Q: A loop tryptophan marks the binding site on this target, a HutD family protein from Mangrovibacter.

The target is: MIQVWSVENLPVTRWRNGGGETREIIATPGPEGSDFLWRASIATLDKDGPFSHFSGIDRVITLLEGTGVTLTVDGKDIPLALHTPLAFSGDSTCTARITGQSQDFNIMTLRGACNAHVEVVNSAQQSHSGVCLVLSGEWQLNGSELVAGMGAWWHNEHSTIRPVSAGGKLLFCRIEEG

The starting 63-residue minibinder is: MKQVKKLYEKYLKMDLTTLEFMQVVSELLGHEENPDITPEENEAYKKLIKEIRKSFEERQRAK

Modelled complex:
Amino acid sequence: MIQVWSVENLPVTRWRNGGGETREIIATPGPEGSDFLWRASIATLDKDGPFSHFSGIDRVITLLEGTGVTLTVDGKDIPLALHTPLAFSGDSTCTARITGQSQDFNIMTLRGACNAHVEVVNSAQQSHSGVCLVLSGEWQLNGSELVAGMGAWWHNEHSTIRPVSAGGKLLFCRIEEG
Amino acid sequence: MKQVKKLYEKYLKMDLTTLEFMQVVSELLGHEENPDITPEENEAYKKLIKEIRKSFEERQRAK
């Protein structure tokens, strides 16, 4: 199963405290007793605040926009660099401090069921399950053109994404079951 | 809680495709990322997801 999407058309959940919003990309079916196998979302942060706790889930967060973002993960301060993935446990206590509005890409995986590898790349990529977001340039996913602000997810459907233009950047997440 | 009840009534009445089902579940799971979600709200969304999944699977078996 595969779907192309654009960030501006993703469903948005606004937080009651005005601290941010979440754009859901997809959550794939999990085994019995679990809500999902893996999921992807984009969060916009407008204020300092906590992240939700996700028991038994591994997380990878990648800063898409903004500067001066620092996560405190189990009491340890970790500055986020643009387009640089940070892995941490959903069981951890995590809070964010920001200096202005920021946006991040989130991957969550059910621990022991699958793993995520996230990287910002400029070359062709492939996997049987994953998600991508075009950061810049023109890309082609299985013959369909994607540009900045577009992405896709695929699950158990081998997919290849290739640059069409020079100097483009892609956020690419490979999901490996097992 | 009124929001969860309205979502329940809407989605249980729909004959969802597999893609629509995954999208509905994904949207509902997005509420867990809200740092202000109460344990009661979180449980209500989880219950709704289970009911929608059960309804979807029953409709698929009937086809």

How do they meet?

A: The binder's second helix runs from a greasy patch around target Met1 and Trp153 past target Arg39, and the following loop lies against that loop tryptophan, Trp15. All structures and binding effects here are computed, not measured, and may be mistaken.

Q: The first trial changes binder Leu19 to Asn and Met22 to Phe, both on the greasy patch. Does that weaken the interaction?

A: Yes, the predicted interaction is far weaker. Asn19 loses target Gln3 and Trp153, and Phe22 loses target Thr28. Polarity or bulk may fit poorly here, but neither edit is isolated.

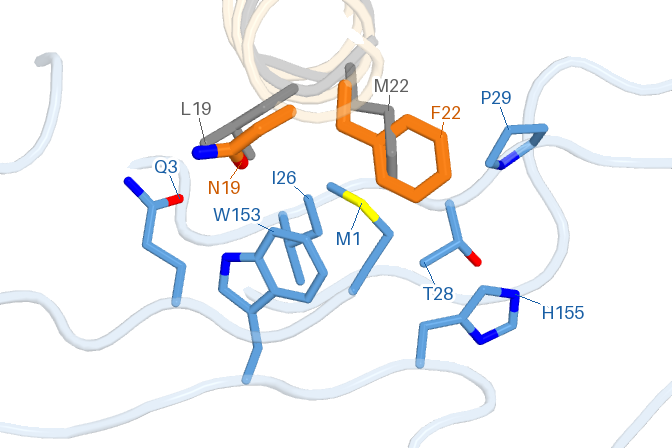
Leu19 to Asn and Met22 to Phe near target Met1 and Trp153, with old side chains gray, new ones orange and target residues blue. Only one of the repeated predictions is pictured each time, with dashes for its possible hydrogen bonds; a bond that most other predictions lack is treated as absent in the text.

Q: Binder loop residue Ile37 only grazes target Arg16. Which way does Ile37 to Glu shift affinity?

A: Downward; predicted affinity drops sharply. Glu37 hardly reaches Arg16 either, and hydrogen bonds elsewhere to target Ala27 and Arg39 disappear, suggesting an indirect effect.

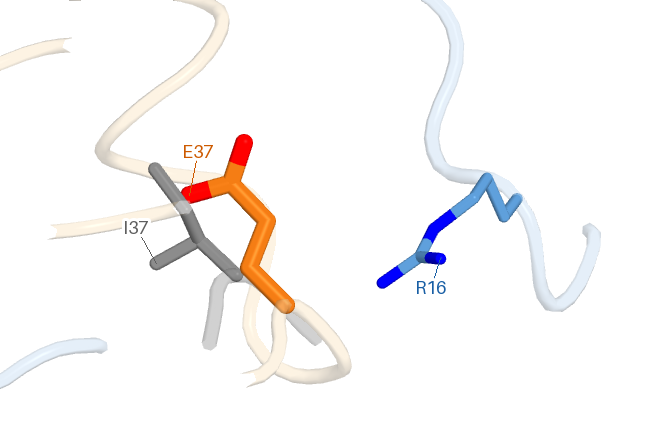
Ile37 to Glu beside target Arg16.

Q: Binder Met22 rests against target Met1, Ile26, Thr28, Pro29 and Trp153. Could Met22 to Glu give a tighter hold?

A: No, a much looser hold is predicted. No reliable bound arrangement emerges, but burying a charge among mostly nonpolar groups is probably costly.

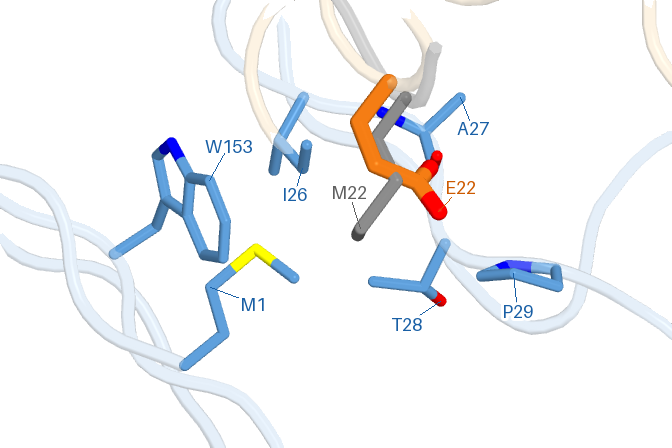
Met22 to Glu among target Met1, Ile26, Pro29 and Trp153.

Q: Asn34, in the binder's loop, leans on target Trp15. Does Asn34 to Asp weaken binding?

A: No, it strengthens predicted binding and is carried forward. Asp34 keeps Trp15 and adds a hydrogen bond to the backbone of target Arg16, plausibly because a carboxylate is a strong acceptor.

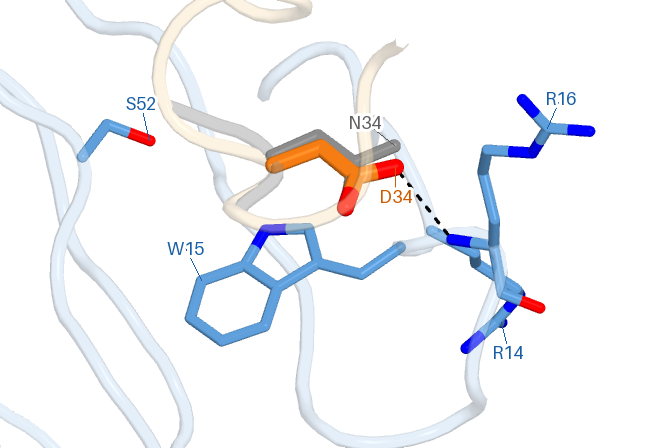
Asn34 to Asp near target Trp15 and Arg16.

Q: On the second helix, Ser26 hydrogen-bonds to target Ala27's backbone, and Leu29 touches target Asp35 and Phe36. What is your verdict on Ser26 to Tyr with Leu29 to Tyr: help, hindrance or neither?

A: A large predicted hindrance. The binder cannot be placed with confidence, so crowding by two big rings is only a guess.

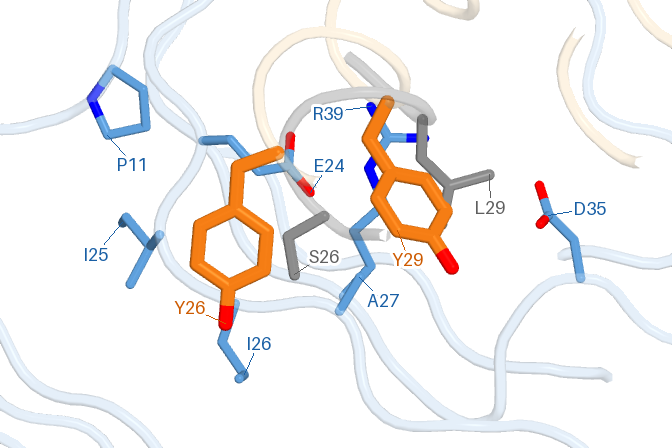
Ser26 to Tyr and Leu29 to Tyr near target Ala27, Asp35 and Arg39.

Q: Binder loop residue Asp36 touches target Arg16 and hydrogen-bonds to target Asn17. Is binding impaired by Asp36 to Asn?

A: No, predicted binding is preserved, though the edit is not kept. Asn36 bonds to Arg16's backbone instead, so the charge seems dispensable.

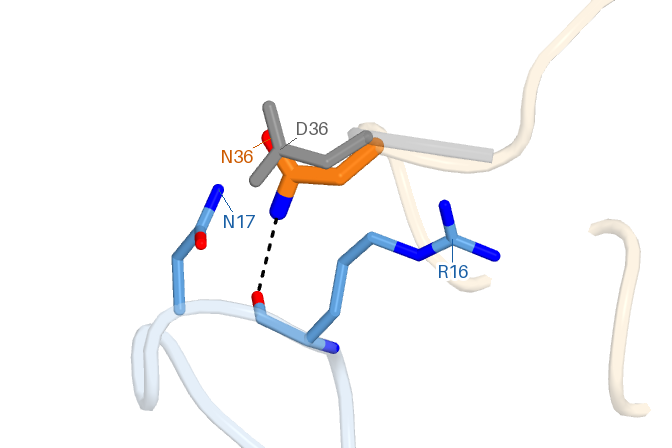
Asp36 to Asn beside target Arg16 and Asn17.

Q: Glu33, ending the second helix, forms a salt bridge with target Arg39 and bonds to target Ser41, while Asp34 holds target Trp15 and Arg16. Does Glu33 to Asp with Asp34 to Leu weaken the interaction?

A: Yes, it weakens the modelled interaction. Asp33 keeps the salt bridge, while Leu34 touches target Thr13 and Trp15 but loses the Arg16 bond. Either edit could be responsible on this evidence.

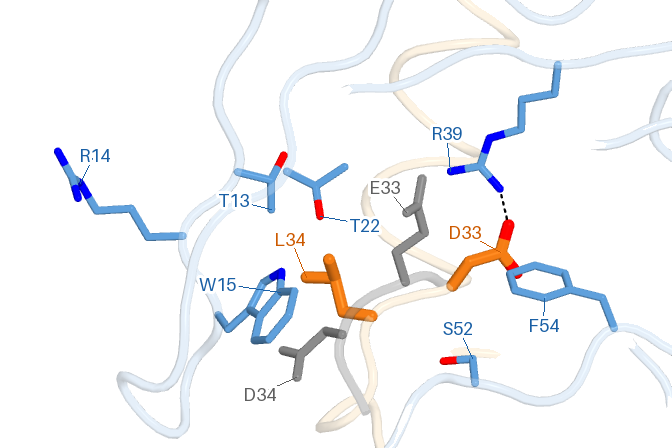
Glu33 to Asp and Asp34 to Leu near target Trp15 and Arg39.

Q: Binder His31 rests on target Thr13, and Asp34 has its bond to target Arg16. Predict how His31 to Asn with Asp34 to Ser shifts affinity.

A: Downward; affinity likely drops a long way. Asn31 scarcely reaches Thr13, and Ser34 trades the Arg16 bond for a backbone bond to target Ser52. Both losses may contribute.

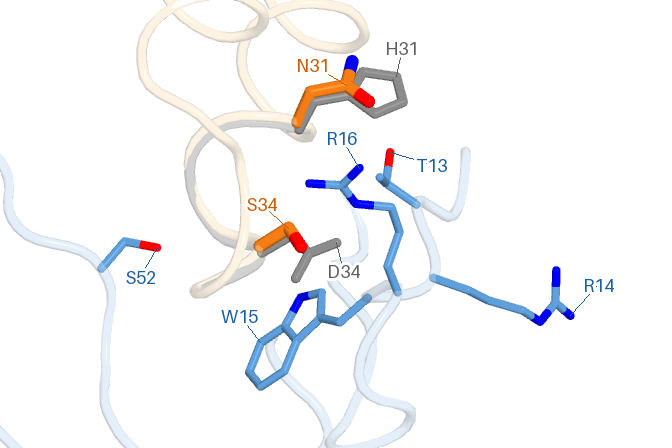
His31 to Asn and Asp34 to Ser near target Thr13, Arg16 and Ser52.

Q: Binder Glu33 pairs with target Arg39 but sits near target Glu24, and Asp36 bonds to target Asn17. Could Glu33 to His with Asp36 to Asn tighten the hold?

A: No, the predicted hold stays similar, and neither is kept. His33 hydrogen-bonds to Glu24 and Arg39, and binder Asp34 gains a salt bridge with target Arg16. These may offset the lost Arg39 bridge.

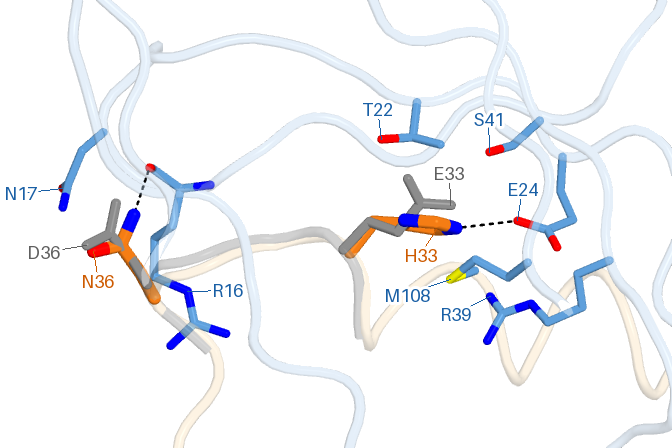
Glu33 to His and Asp36 to Asn near target Asn17, Glu24 and Arg39.

Q: Binder Leu19 now touches target Met1 and Trp153. Does Leu19 to Val weaken binding?

A: No, predicted binding looks unaffected, and Leu19 stays. Valine reaches only Met1, suggesting that this position can spare its Trp153 contact.

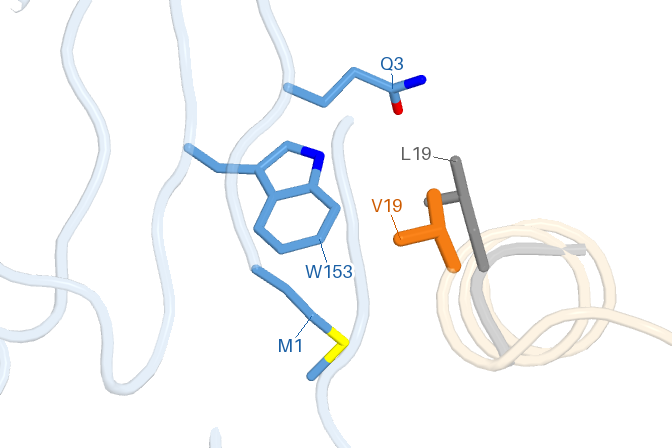
Leu19 to Val near target Met1, Gln3 and Trp153.

Q: Besides bridging to target Arg39, Glu33 contacts target Thr22, Ser41 and Met108. Is Glu33 to Asp alone a help, a hindrance or neither?

A: A predicted help, and it joins Asp34 in the best design so far. Asp33 keeps the bridge, hydrogen-bonds to Thr22 and touches target Trp15. Binder Ser26 and Gly30 gain bonds to target Glu24, so the shorter acid may let the helix settle better. This also points to Leu34 as the liability in the earlier pair.

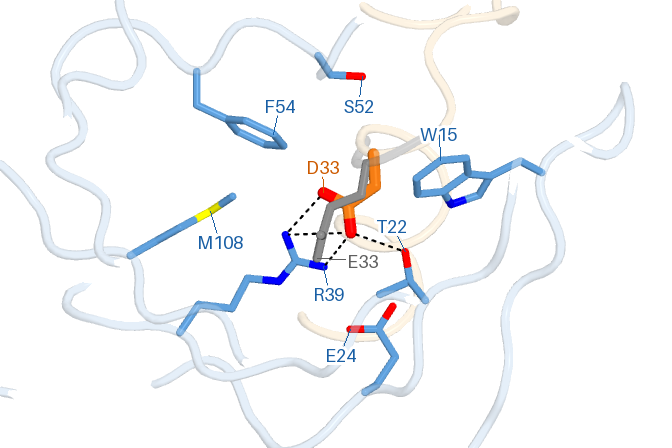
Glu33 to Asp among target Trp15, Thr22, Glu24 and Arg39.

Q: With Asp33 engaging target Trp15, Thr22 and Arg39, is binding impaired by Asp33 to His?

A: Yes, impaired, the predictions say. Histidine again hydrogen-bonds to target Glu24 and Arg39, but the salt bridge goes, as do the Glu24 bonds from binder Ser26 and Gly30. It apparently undoes what aspartate gains.

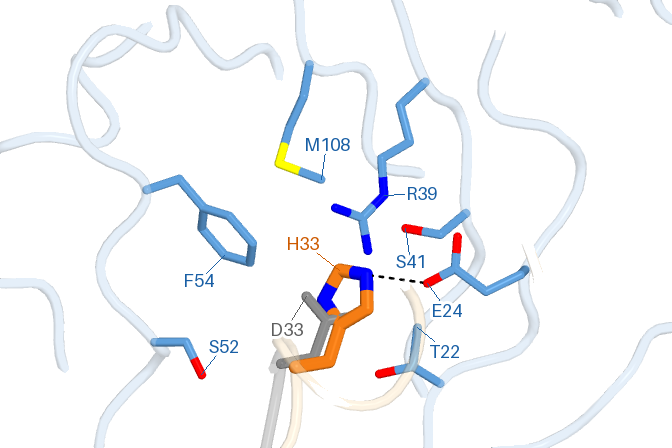
Asp33 to His near target Thr22, Glu24 and Arg39.

Q: Starting from those same contacts, does Asp33 to Thr weaken the interaction?

A: Yes, the computed interaction weakens. Thr33 still bonds to target Thr22 but loses target Arg39 and Trp15, so small size alone seems insufficient.

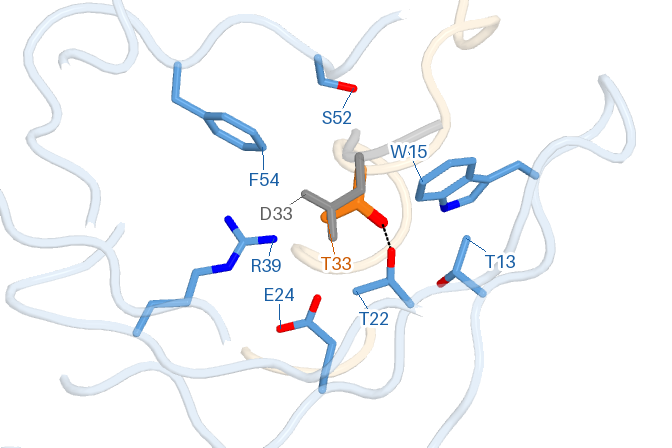
Asp33 to Thr near target Trp15, Thr22 and Arg39.

Q: Tyr8, on the binder's first helix, has no lasting target contact, while Glu32 lies on target Phe54 near target Asp35. Which way does Tyr8 to Arg with Glu32 to Met shift affinity?

A: Upward; affinity likely rises, and both edits are carried forward. Met32 keeps Phe54 and a backbone bond to target Ser52 while removing a negative charge near Asp35. That relief is a plausible cause, although Arg8, also without steady contact, could contribute.

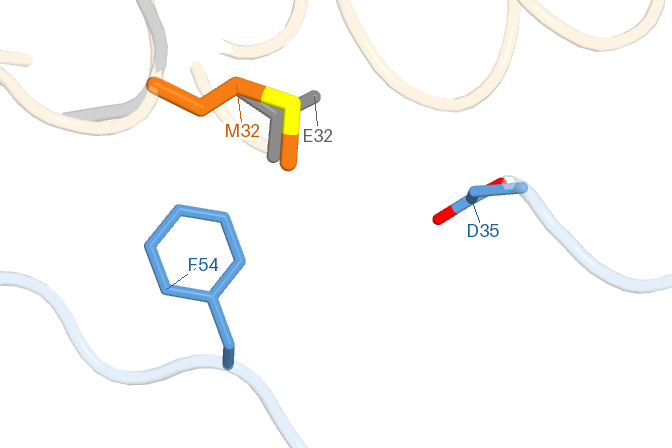
Glu32 to Met beside target Asp35 and Phe54.

Q: Binder Ser26 now bonds to target Glu24 and touches target Ile26 and Ala27. Arg53, on the third helix, bonds to the backbone of target Gly30, Pro31 and Ser34. Could Ser26 to Tyr with Arg53 to Leu tighten the hold?

A: No, a far looser hold is expected. Tyr26 merely leans on Glu24, Leu53 loses the target loop, and binder Thr18 and Leu19 leave target Met1. The ring may displace the helix, but losing arginine's bonds could matter as much.

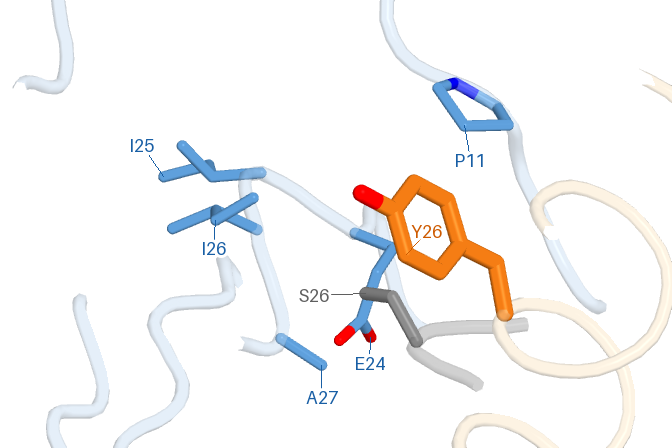
Ser26 to Tyr near target Glu24, Ile26 and Ala27.

Q: Binder Glu27 only brushes target Thr13 and Glu24. Does Glu27 to Gln weaken binding?

A: No, modelled binding looks unchanged, and Glu27 stays. Gln27 touches target Pro11, but this position seems peripheral.

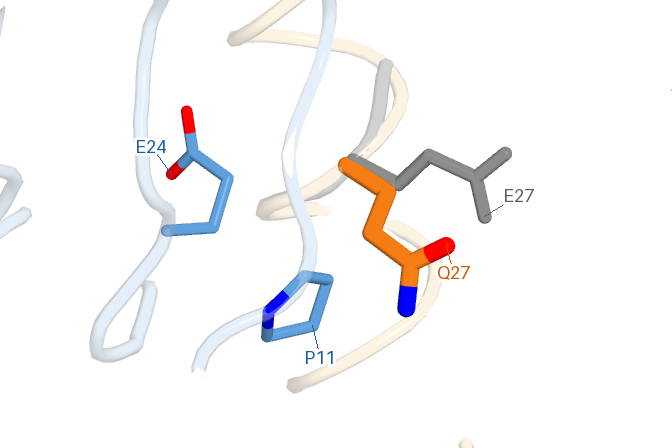
Glu27 to Gln near target Pro11 and Glu24.

Q: Which design comes out best overall?

A: The one carrying Tyr8 to Arg, Glu32 to Met, Glu33 to Asp and Asn34 to Asp. It is predicted to bind far better than the start, with a confidently modelled interface.

Its sequence is: MKQVKKLREKYLKMDLTTLEFMQVVSELLGHMDDPDITPEENEAYKKLIKEIRKSFEERQRAK

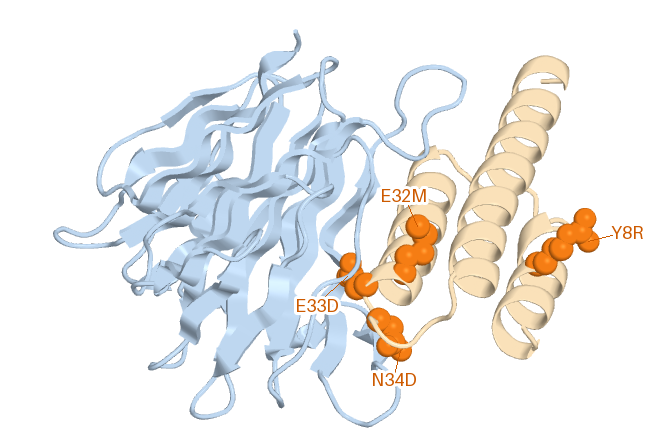
The final complex, with the target pale blue, the binder pale orange and side chains that differ from the start as orange spheres.

Q: What does this target want from a binder?

A: The predictions most clearly favor two aspartates: one at binder position 33 for target Thr22 and Arg39, and one at 34 for target Arg16's backbone, both against target Trp15. They favor nonpolar side chains at 19 and 22 on the greasy patch, with leucine or valine at 19 and methionine at 22. Less certainly, since the evidence comes from paired edits, they favor a small serine at 26, uncharged methionine at 32 and arginine at 53.

They disfavor glutamate at 22 or 37, histidine or threonine in place of Asp33, leucine at 34, and probably tyrosine at 26. Swapping the acid for its amide at 27 or 36 makes little predicted difference.